# Nanobody replacements against a DUF5655 protein

The target is a DUF5655 domain-containing protein from Bacillota.

Target sequence: MALTRESFREEISKSSTFSNIFNKCSPDLQELLINLAVELSPYSCNEEGYVKNMTETSVRFEKPYLTGRKRQNYCMLTLRPKQKYIIVDVRTDGRPISSEILIPKNLGNRYNGGFEWHCFIIEDEREIEEAVRLVSKFYKG

Starting nanobody, numbered sequentially along the chain: QLQLVESGGGLVQAGGSMRLSCAASRNVNRDMVGWHRQAPGKQRELVAKIRYEWINYADSVKGRFTISRDNTKNTVYLQMNSLKVEDTAVYYCAAYVTSEKRWYWGQGTQVTVSS

Co-folded model of the target and the binder:
């Protein structure tokens, strides 16, 4: 089932913890998250949908693990209401990541698997296209 | 519009140090600001860039150069240590302003490293 603005808003409303931080965000930051998540949805693949879960601050996206039926976190969007931007984490597994207009930061090994991740921020709708370009490279593989 | 003015360039011997300054006409903390350089006959290349606390360096300068910012002076610095002859170039301050989808460039400052 494809992610739409309406279905993503419904997913947010179902999460009492994530709704708390989402509702603290400015309207512009709320729209930035929604539009980014919708644009990322073609690069979130599992049989149940496109969003793994929502935490107190973050939305997690998965990609399929082809063996063992395990799903893998590969992208996480974290709201920063005070700073008015979104932190985008992407699992890179040592592959290069670069951008002319965004600044990826190497997080090193993160989460349970100890895999290499990078992060960057976006604060403006005009950065969504580049953010999706960076993240989508890591969906395959 | 955003204005960027570089200063601090000049002649330095190999192994020496030099600090470049880029004075911006407004606060640029949220903008992606960086240093680029162009040697004679070469294409312009990124040296270092900064946005908020996020920083990247070109591999060729990592460990020798440090980019920093003083938001009270609207100034971005490039501290260049252990200079090599191949660091000789015109160094440009540049900023990408996301809301305009536009690059702004300074006039450049010559750095010459002699052996």
């Amino acid at each position: 089932m494809a992610l739409t603005r309406e279905s993503f808003r419904e997913e947010i409303s179902k999460s009492s913890t994530f709704s708390n931080i989402f509702n603290k965000c400015s309207p512009d930051l709320q729209e930035l998250l929604i539009n980014l998540a919708v644009e990322l949805s073609p690069y979130s693949c599992n049989e149940e949908g496109y969003v793994k879960n929502m935490t107190e601050t973050s939305v997690r996206f998965e990609k399929p693990y082809l063996t063992g039926r395990k799903r893998q976190n590969y992208c996480m969007l974290t709201l920063r209401p005070k700073q008015k931007y979104i932190i985008v984490d992407v699992r890179t597994d040592g592959r290069p990541i670069s951008s002319e207009i965004l600044i990826p930061k190497n997080l090193g090994n993160r989460y349970n698997g100890g895999f290499e991740w990078h992060c960057f921020i976006i604060e403006d709708e005009r950065e969504i296209e580049e953010a999706v370009r960076l993240v989508s490279k890591f969906y395959k593989g | 519009q955003l204005q960027l003015v570089e200063s601090g360039g000049g002649l330095v011997q190999a192994g020496g140090s030099m600090r470049l300054s880029c004075a911006a006409s407004r606060n640029v903390n949220r903008d992606m600001v960086g240093w680029h350089r162009q040697a004679p006959g070469k294409q312009r290349e990124l040296v270092a860039k900064i946005r908020y606390e996020w920083i990247n360096y070109a591999d060729s300068v990592k460990g020798r150069f440090t980019i920093s910012r003083d938001n009270t002076k609207n100034t971005v610095y490039l501290q260049m240590n252990s200079l090599k002859v191949e660091d000789t170039a015109v160094y440009y301050c540049a900023a990408y302003v996301t809301s305009e989808k536009r690059w702004y460039w300074g006039q450049g400052t010559q750095v010459t490293v002699s052996s």

All structures and binding effects described here are computed predictions, not measurements.

## Step 1: K49→L

Problem: K49→L in the binder's CDR2 would impair recognition of the target. True?

Solution: True, recognition is predicted to suffer badly, so the starting design stays. K49 hydrogen-bonds to the backbone of target loop residues S99 and L102 and rests against I103. Leucine's side chain cannot make such bonds, which may be why the variant has no reliable pose.

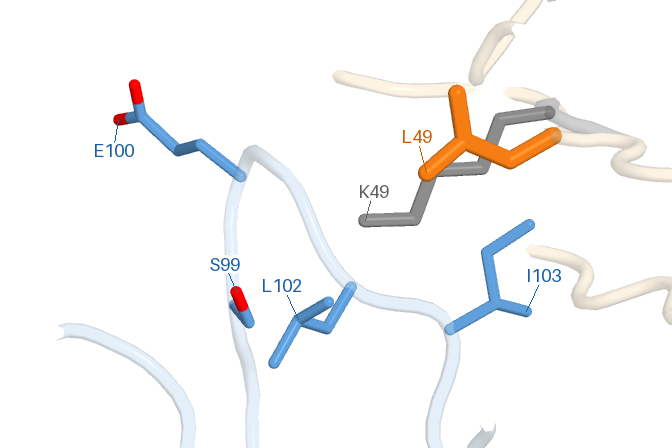
K49→L near target S99, L102 and I103, with the old side chain gray, the new one orange and target residues blue. Here and below, any dashes link polar atoms that lie close in one sampled model; the text goes by what most predictions agree on, which may be fewer bonds.

## Step 2: Y52→R

Problem: Would Y52→R in CDR2 make binding weaker or stronger?

Solution: Probably neither; predicted binding is roughly equal, and Y52 stays. Tyrosine lies against target Y85, I121 and E123, hydrogen-bonding to the last. Arginine loses I121 but keeps Y85, and may compensate through a salt bridge to E123 and a hydrogen bond to the target's Q83 backbone.

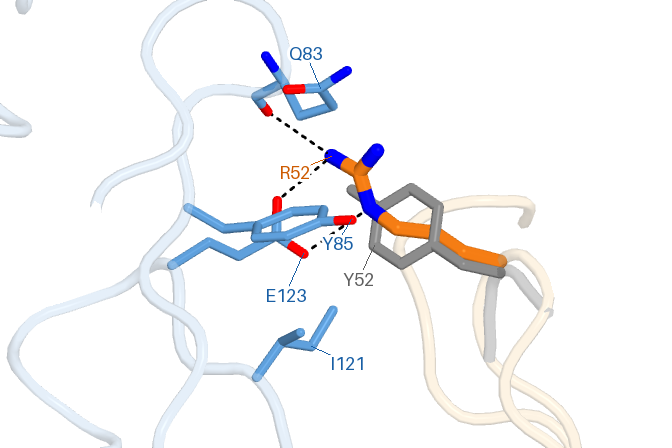
Y52→R with target Q83, Y85, I121 and E123.

## Step 3: R51→K

Problem: I'm worried R51→K in CDR2 might wreck binding. Should I be?

Solution: No, it seems to leave predicted binding alone. Lysine gives up arginine's contact with target I103 but preserves the salt bridges to E123 and E127, suggesting that positive charge matters most here. R51 is retained.

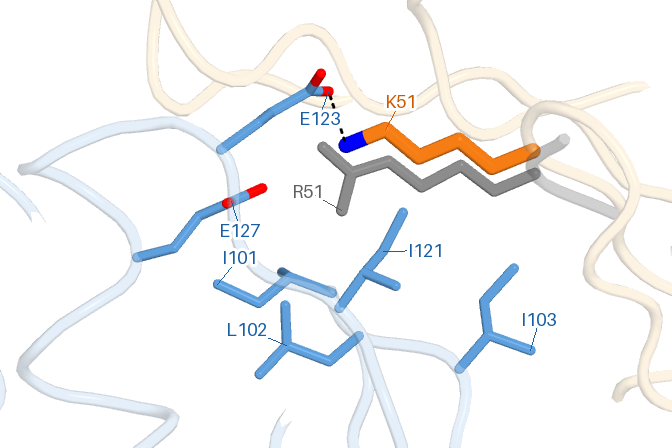
R51→K beside target I103, E123 and E127.

## Step 4: N56→D

Problem: Gain, loss or no change from N56→D in CDR2?

Solution: No real change is predicted, so N56 remains. Asparagine touches target I103 and hydrogen-bonds to the P104 backbone. Aspartate lacks the amide donor and only grazes I103, so that bond appears dispensable.

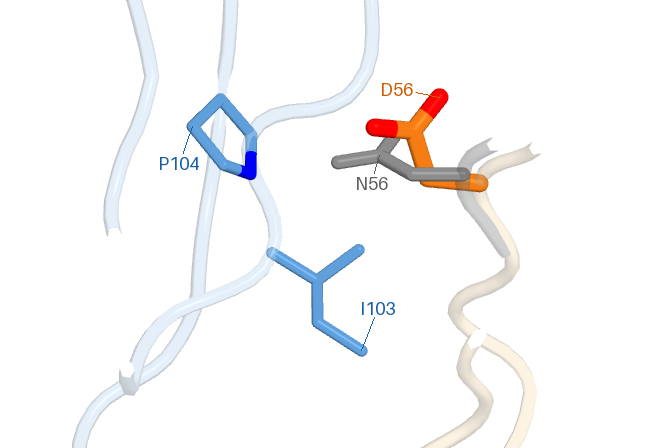
N56→D beside target I103 and P104.

## Step 5: W54→Y

Problem: W54→Y in CDR2 would impair recognition. True?

Solution: Not true; recognition is predicted to improve, and Y54 joins the best design so far. Either aromatic side chain covers target I103, K105, C119 and I121, a largely nonpolar patch. The smaller ring may fit more comfortably, though the unchanged contacts do not explain the gain.

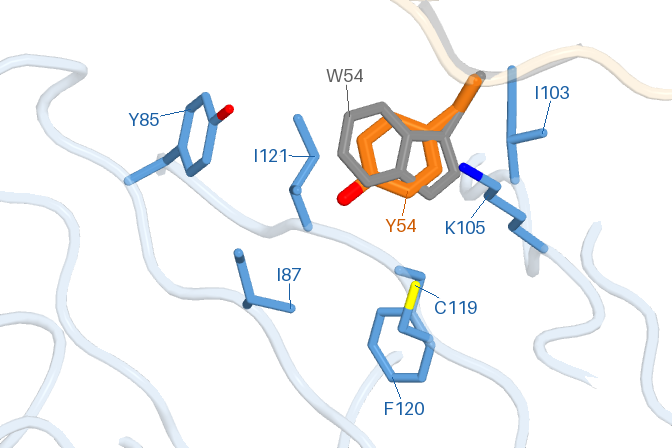
W54→Y with target I103, K105, C119 and I121.

## Step 6: R51→F

Problem: Would the R51→F variant bind more weakly than the best design so far, or more strongly?

Solution: Much more weakly, the prediction says, so R51 stays. Phenylalanine cannot reproduce this CDR2 arginine's salt bridges to target E123 and E127, and the variant cannot be placed with confidence. Since lysine is tolerated, the missing charge is the likely cause.

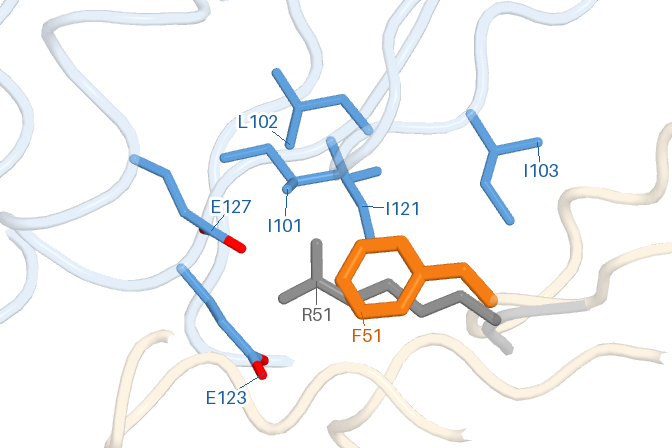
R51→F, laid onto the earlier design's pose, near target I103, E123 and E127.

## Step 7: M32→L

Problem: Should I worry that M32→L in CDR1 might wreck binding?

Solution: No, it is expected to enhance binding, and L32 is carried forward. Methionine meets target E100, I101 and I103, whereas leucine sits against the hydrophobic run of I101, L102 and I103. Binder R51 also gains packing against target E123. A compact, branched side chain may suit this loop better than flexible methionine.

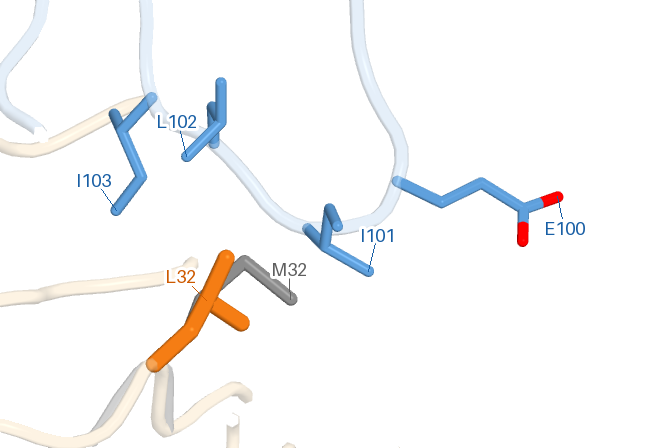
M32→L with target E100, I101, L102 and I103.

## Step 8: T98→A

Problem: Gain, loss or no change from T98→A in CDR3?

Solution: A large predicted gain, and A98 enters the best design so far. Threonine contacts target D124, R126 and E127 and hydrogen-bonds to E127, a helix residue. Alanine simply rests against E127. Lost contacts do not explain an improvement, but perhaps the smaller side chain relieves crowding.

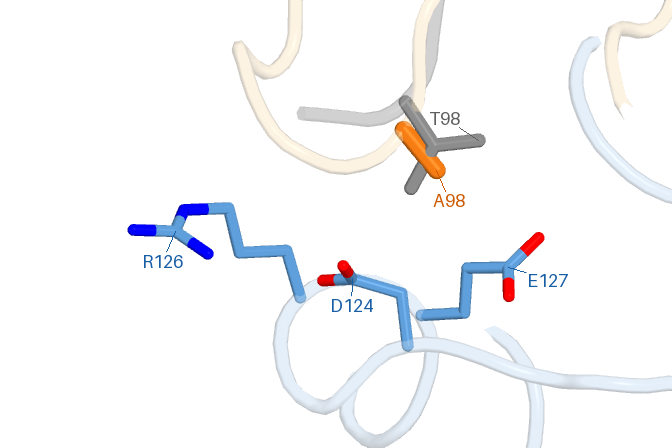
T98→A near target D124, R126 and E127.

## Step 9: Y54→G

Problem: Y54→G in CDR2 would impair recognition. True?

Solution: True, predicted recognition falls sharply, so Y54 stays. Tyrosine spans target I103, K105, C119 and I121, while glycine scarcely reaches I103. Binder R51 gains a hydrogen bond to the target's I121 backbone, apparently too little to make up for the uncovered patch.

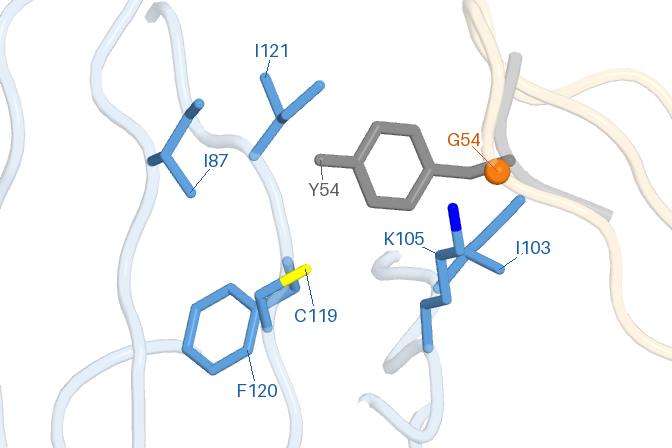
Y54→G with target I103, K105, C119 and I121.

## Step 10: N56→E

Problem: Would N56→E in CDR2 weaken binding or strengthen it?

Solution: Probably neither; modelled binding is about equal, and N56 is kept. Glutamate loses asparagine's hydrogen bond to target P104 and only brushes I103 and P104. As with aspartate, the looser contact seems to cost little.

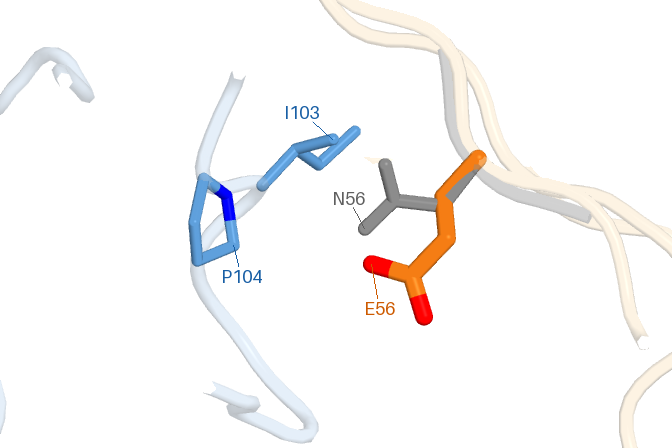
N56→E beside target I103 and P104.

## Step 11: R30→N

Problem: I'm worried R30→N in CDR1 might ruin binding. Should I be?

Solution: No, predicted binding holds steady, and R30 remains. Asparagine still lies against target E123, with a hydrogen bond in place of arginine's salt bridge, while binder R51 picks up target I121. A neutral polar partner for E123 appears sufficient here.

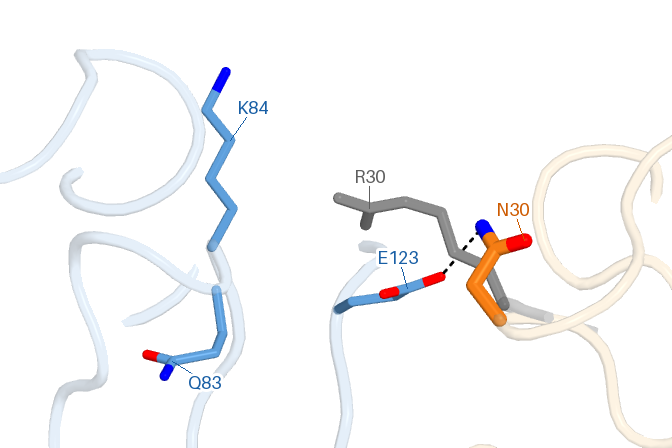
R30→N near target Q83, K84 and E123.

## Step 12: E100→Y

Problem: Gain, loss or no change from E100→Y in the binder's CDR3?

Solution: Essentially no change is predicted, so the binder keeps E100. Glutamate only skims target R126, and tyrosine finds no lasting contact. This position probably lies too far toward the rim to contribute much.

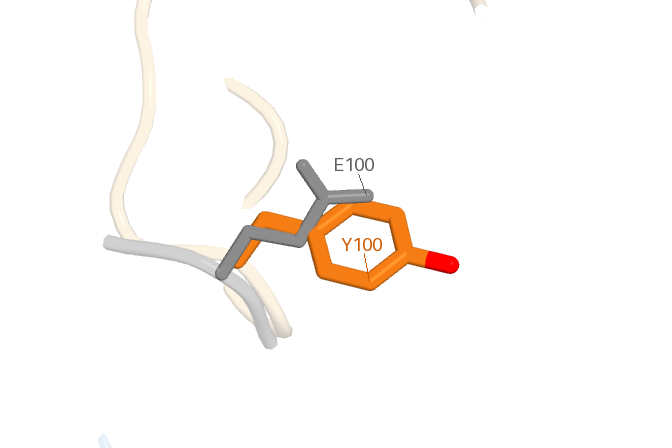
E100→Y on the binder, with no target residue close enough to draw.

## Step 13: K101→R

Problem: K101→R in CDR3 would impair recognition. True?

Solution: Not true; computed recognition stays steady, and K101 is retained. Lysine and arginine each lean on target R126. Both are long and positively charged, so the replacement probably offers the target nothing new.

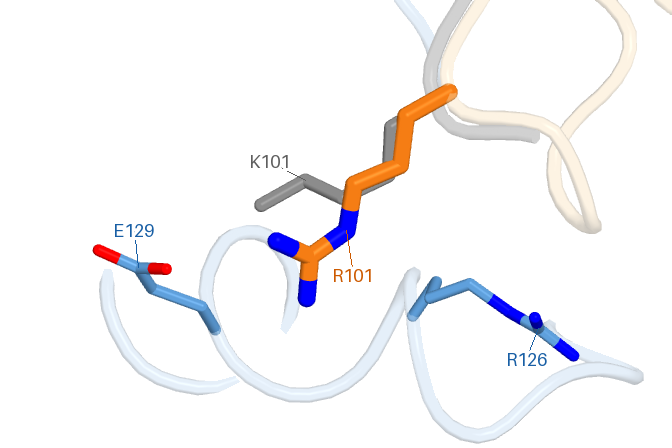
K101→R near target R126 and E129.

## Step 14: K49→W

Problem: Would the K49→W variant be a weaker binder than the best design so far, or a stronger one?

Solution: Far weaker, by prediction, so K49 stays. Tryptophan still touches target I103 but loses this CDR2 lysine's hydrogen bonds to the target's S99 and L102 backbone. Binder Y54 and N56 also lose contact with I103, suggesting that the bulky ring disturbs its neighbors. A new hydrogen bond from binder E53 to target Y85 does not rescue the variant.

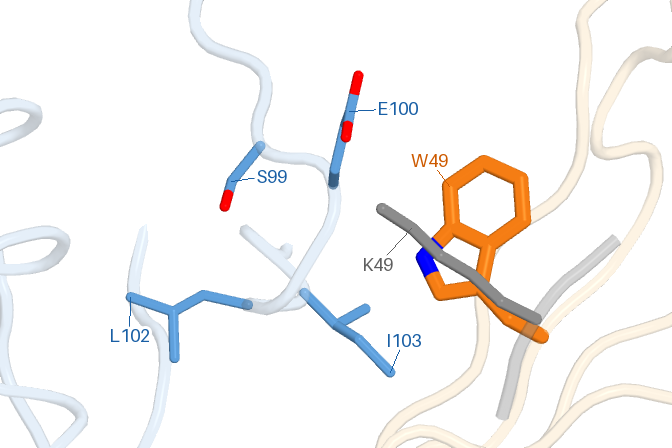
K49→W with target S99, L102 and I103.

## Step 15: N56→F

Problem: Should I worry that N56→F in CDR2 might spoil binding?

Solution: No, predicted binding hardly moves, and N56 stays. Phenylalanine gives up the hydrogen bond to target P104 and makes only glancing contact with I103. The ring seems to find no useful hydrophobic surface here.

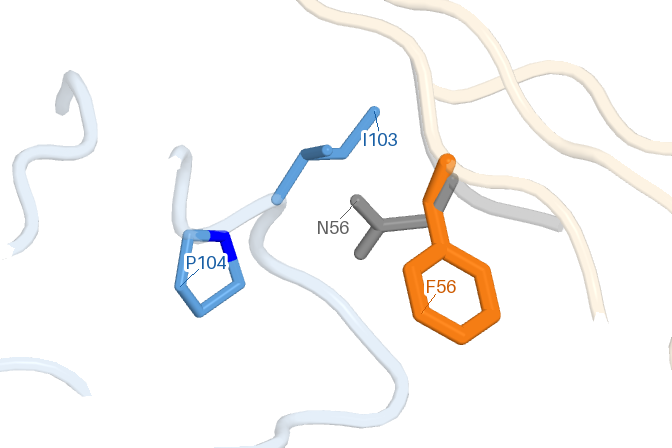
N56→F beside target I103 and P104.

## Step 16: R30→Y

Problem: Gain, loss or no change from R30→Y in CDR1?

Solution: A predicted loss, so R30 is kept. Tyrosine forfeits the salt bridge to target E123 and hardly meets that residue, although binder Y54 gains contact with target F120. Given that asparagine is tolerated, the likely problem is the lack of any polar bond from this position to E123.

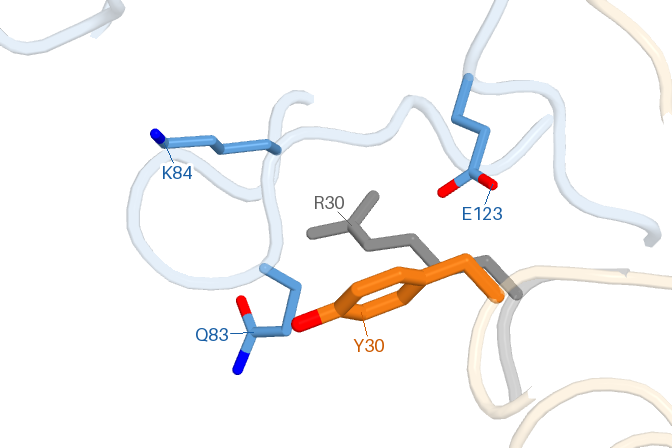
R30→Y near target Q83, K84 and E123.

## Step 17: L32→V

Problem: L32→V in CDR1 would impair recognition. True?

Solution: Not true; recognition is predicted to stay about level, and L32 remains. Valine keeps target I103 but no longer reaches I101 or L102. Leucine's advantage over methionine may therefore owe more to its compact, branched shape than to touching L102.

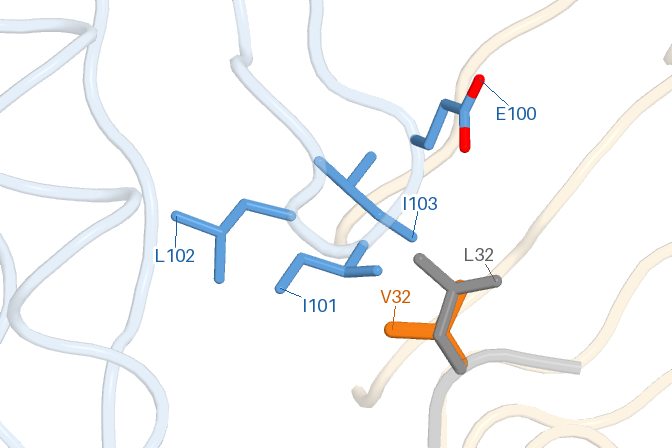
L32→V with target I101, L102 and I103.

## Step 18: N56→D

Problem: With L32, Y54 and A98 now in the binder, would N56→D make binding weaker or stronger?

Solution: Probably neither; the prediction is again roughly equal, and N56 stays. Aspartate loses this CDR2 position's hydrogen bond to target P104 and just grazes I103, while binder R51 gains contact with target I121.

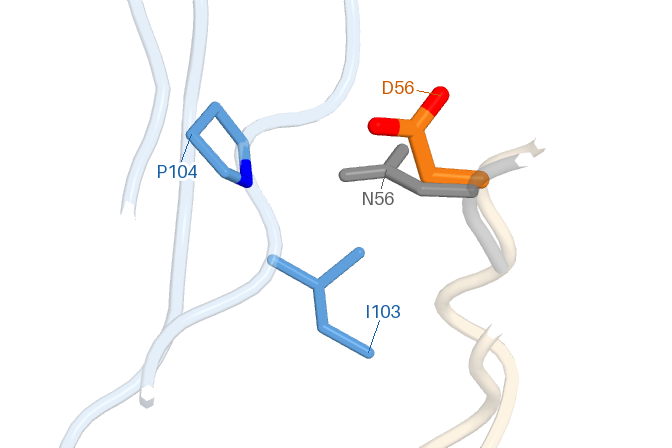
N56→D near target I103 and P104.

## What this target wants from a binder

The best design overall carries M32→L + W54→Y + T98→A. It is predicted to bind far better than the starting nanobody, with a confidently modelled interface.

Final sequence: QLQLVESGGGLVQAGGSMRLSCAASRNVNRDLVGWHRQAPGKQRELVAKIRYEYINYADSVKGRFTISRDNTKNTVYLQMNSLKVEDTAVYYCAAYVASEKRWYWGQGTQVTVSS

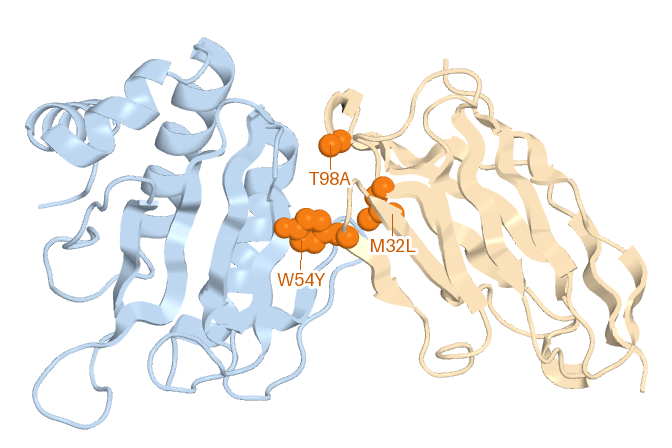
The whole final complex, with the target pale blue, the binder pale orange and side chains that differ from the start as orange spheres.

The predictions favor an interface anchored by CDR2. Lysine at binder position 49 bonds to the backbone of target S99 and L102, and a positive side chain at 51 pairs with target E123 and E127. An aromatic ring at 54, preferably tyrosine, covers target I103, K105, C119 and I121.

Around that core, they favor leucine or valine at binder position 32 against target I103, a small alanine at 98 beside target E127, and arginine or asparagine at 30 to bond with target E123. Binder positions 52, 56, 100 and 101 tolerate the replacements tried without benefiting from them.

They disfavor hydrophobic replacements for binder K49 or R51, glycine at 54 and tyrosine at 30. As alanine at 98 suggests, a better predicted fit need not mean more contacts.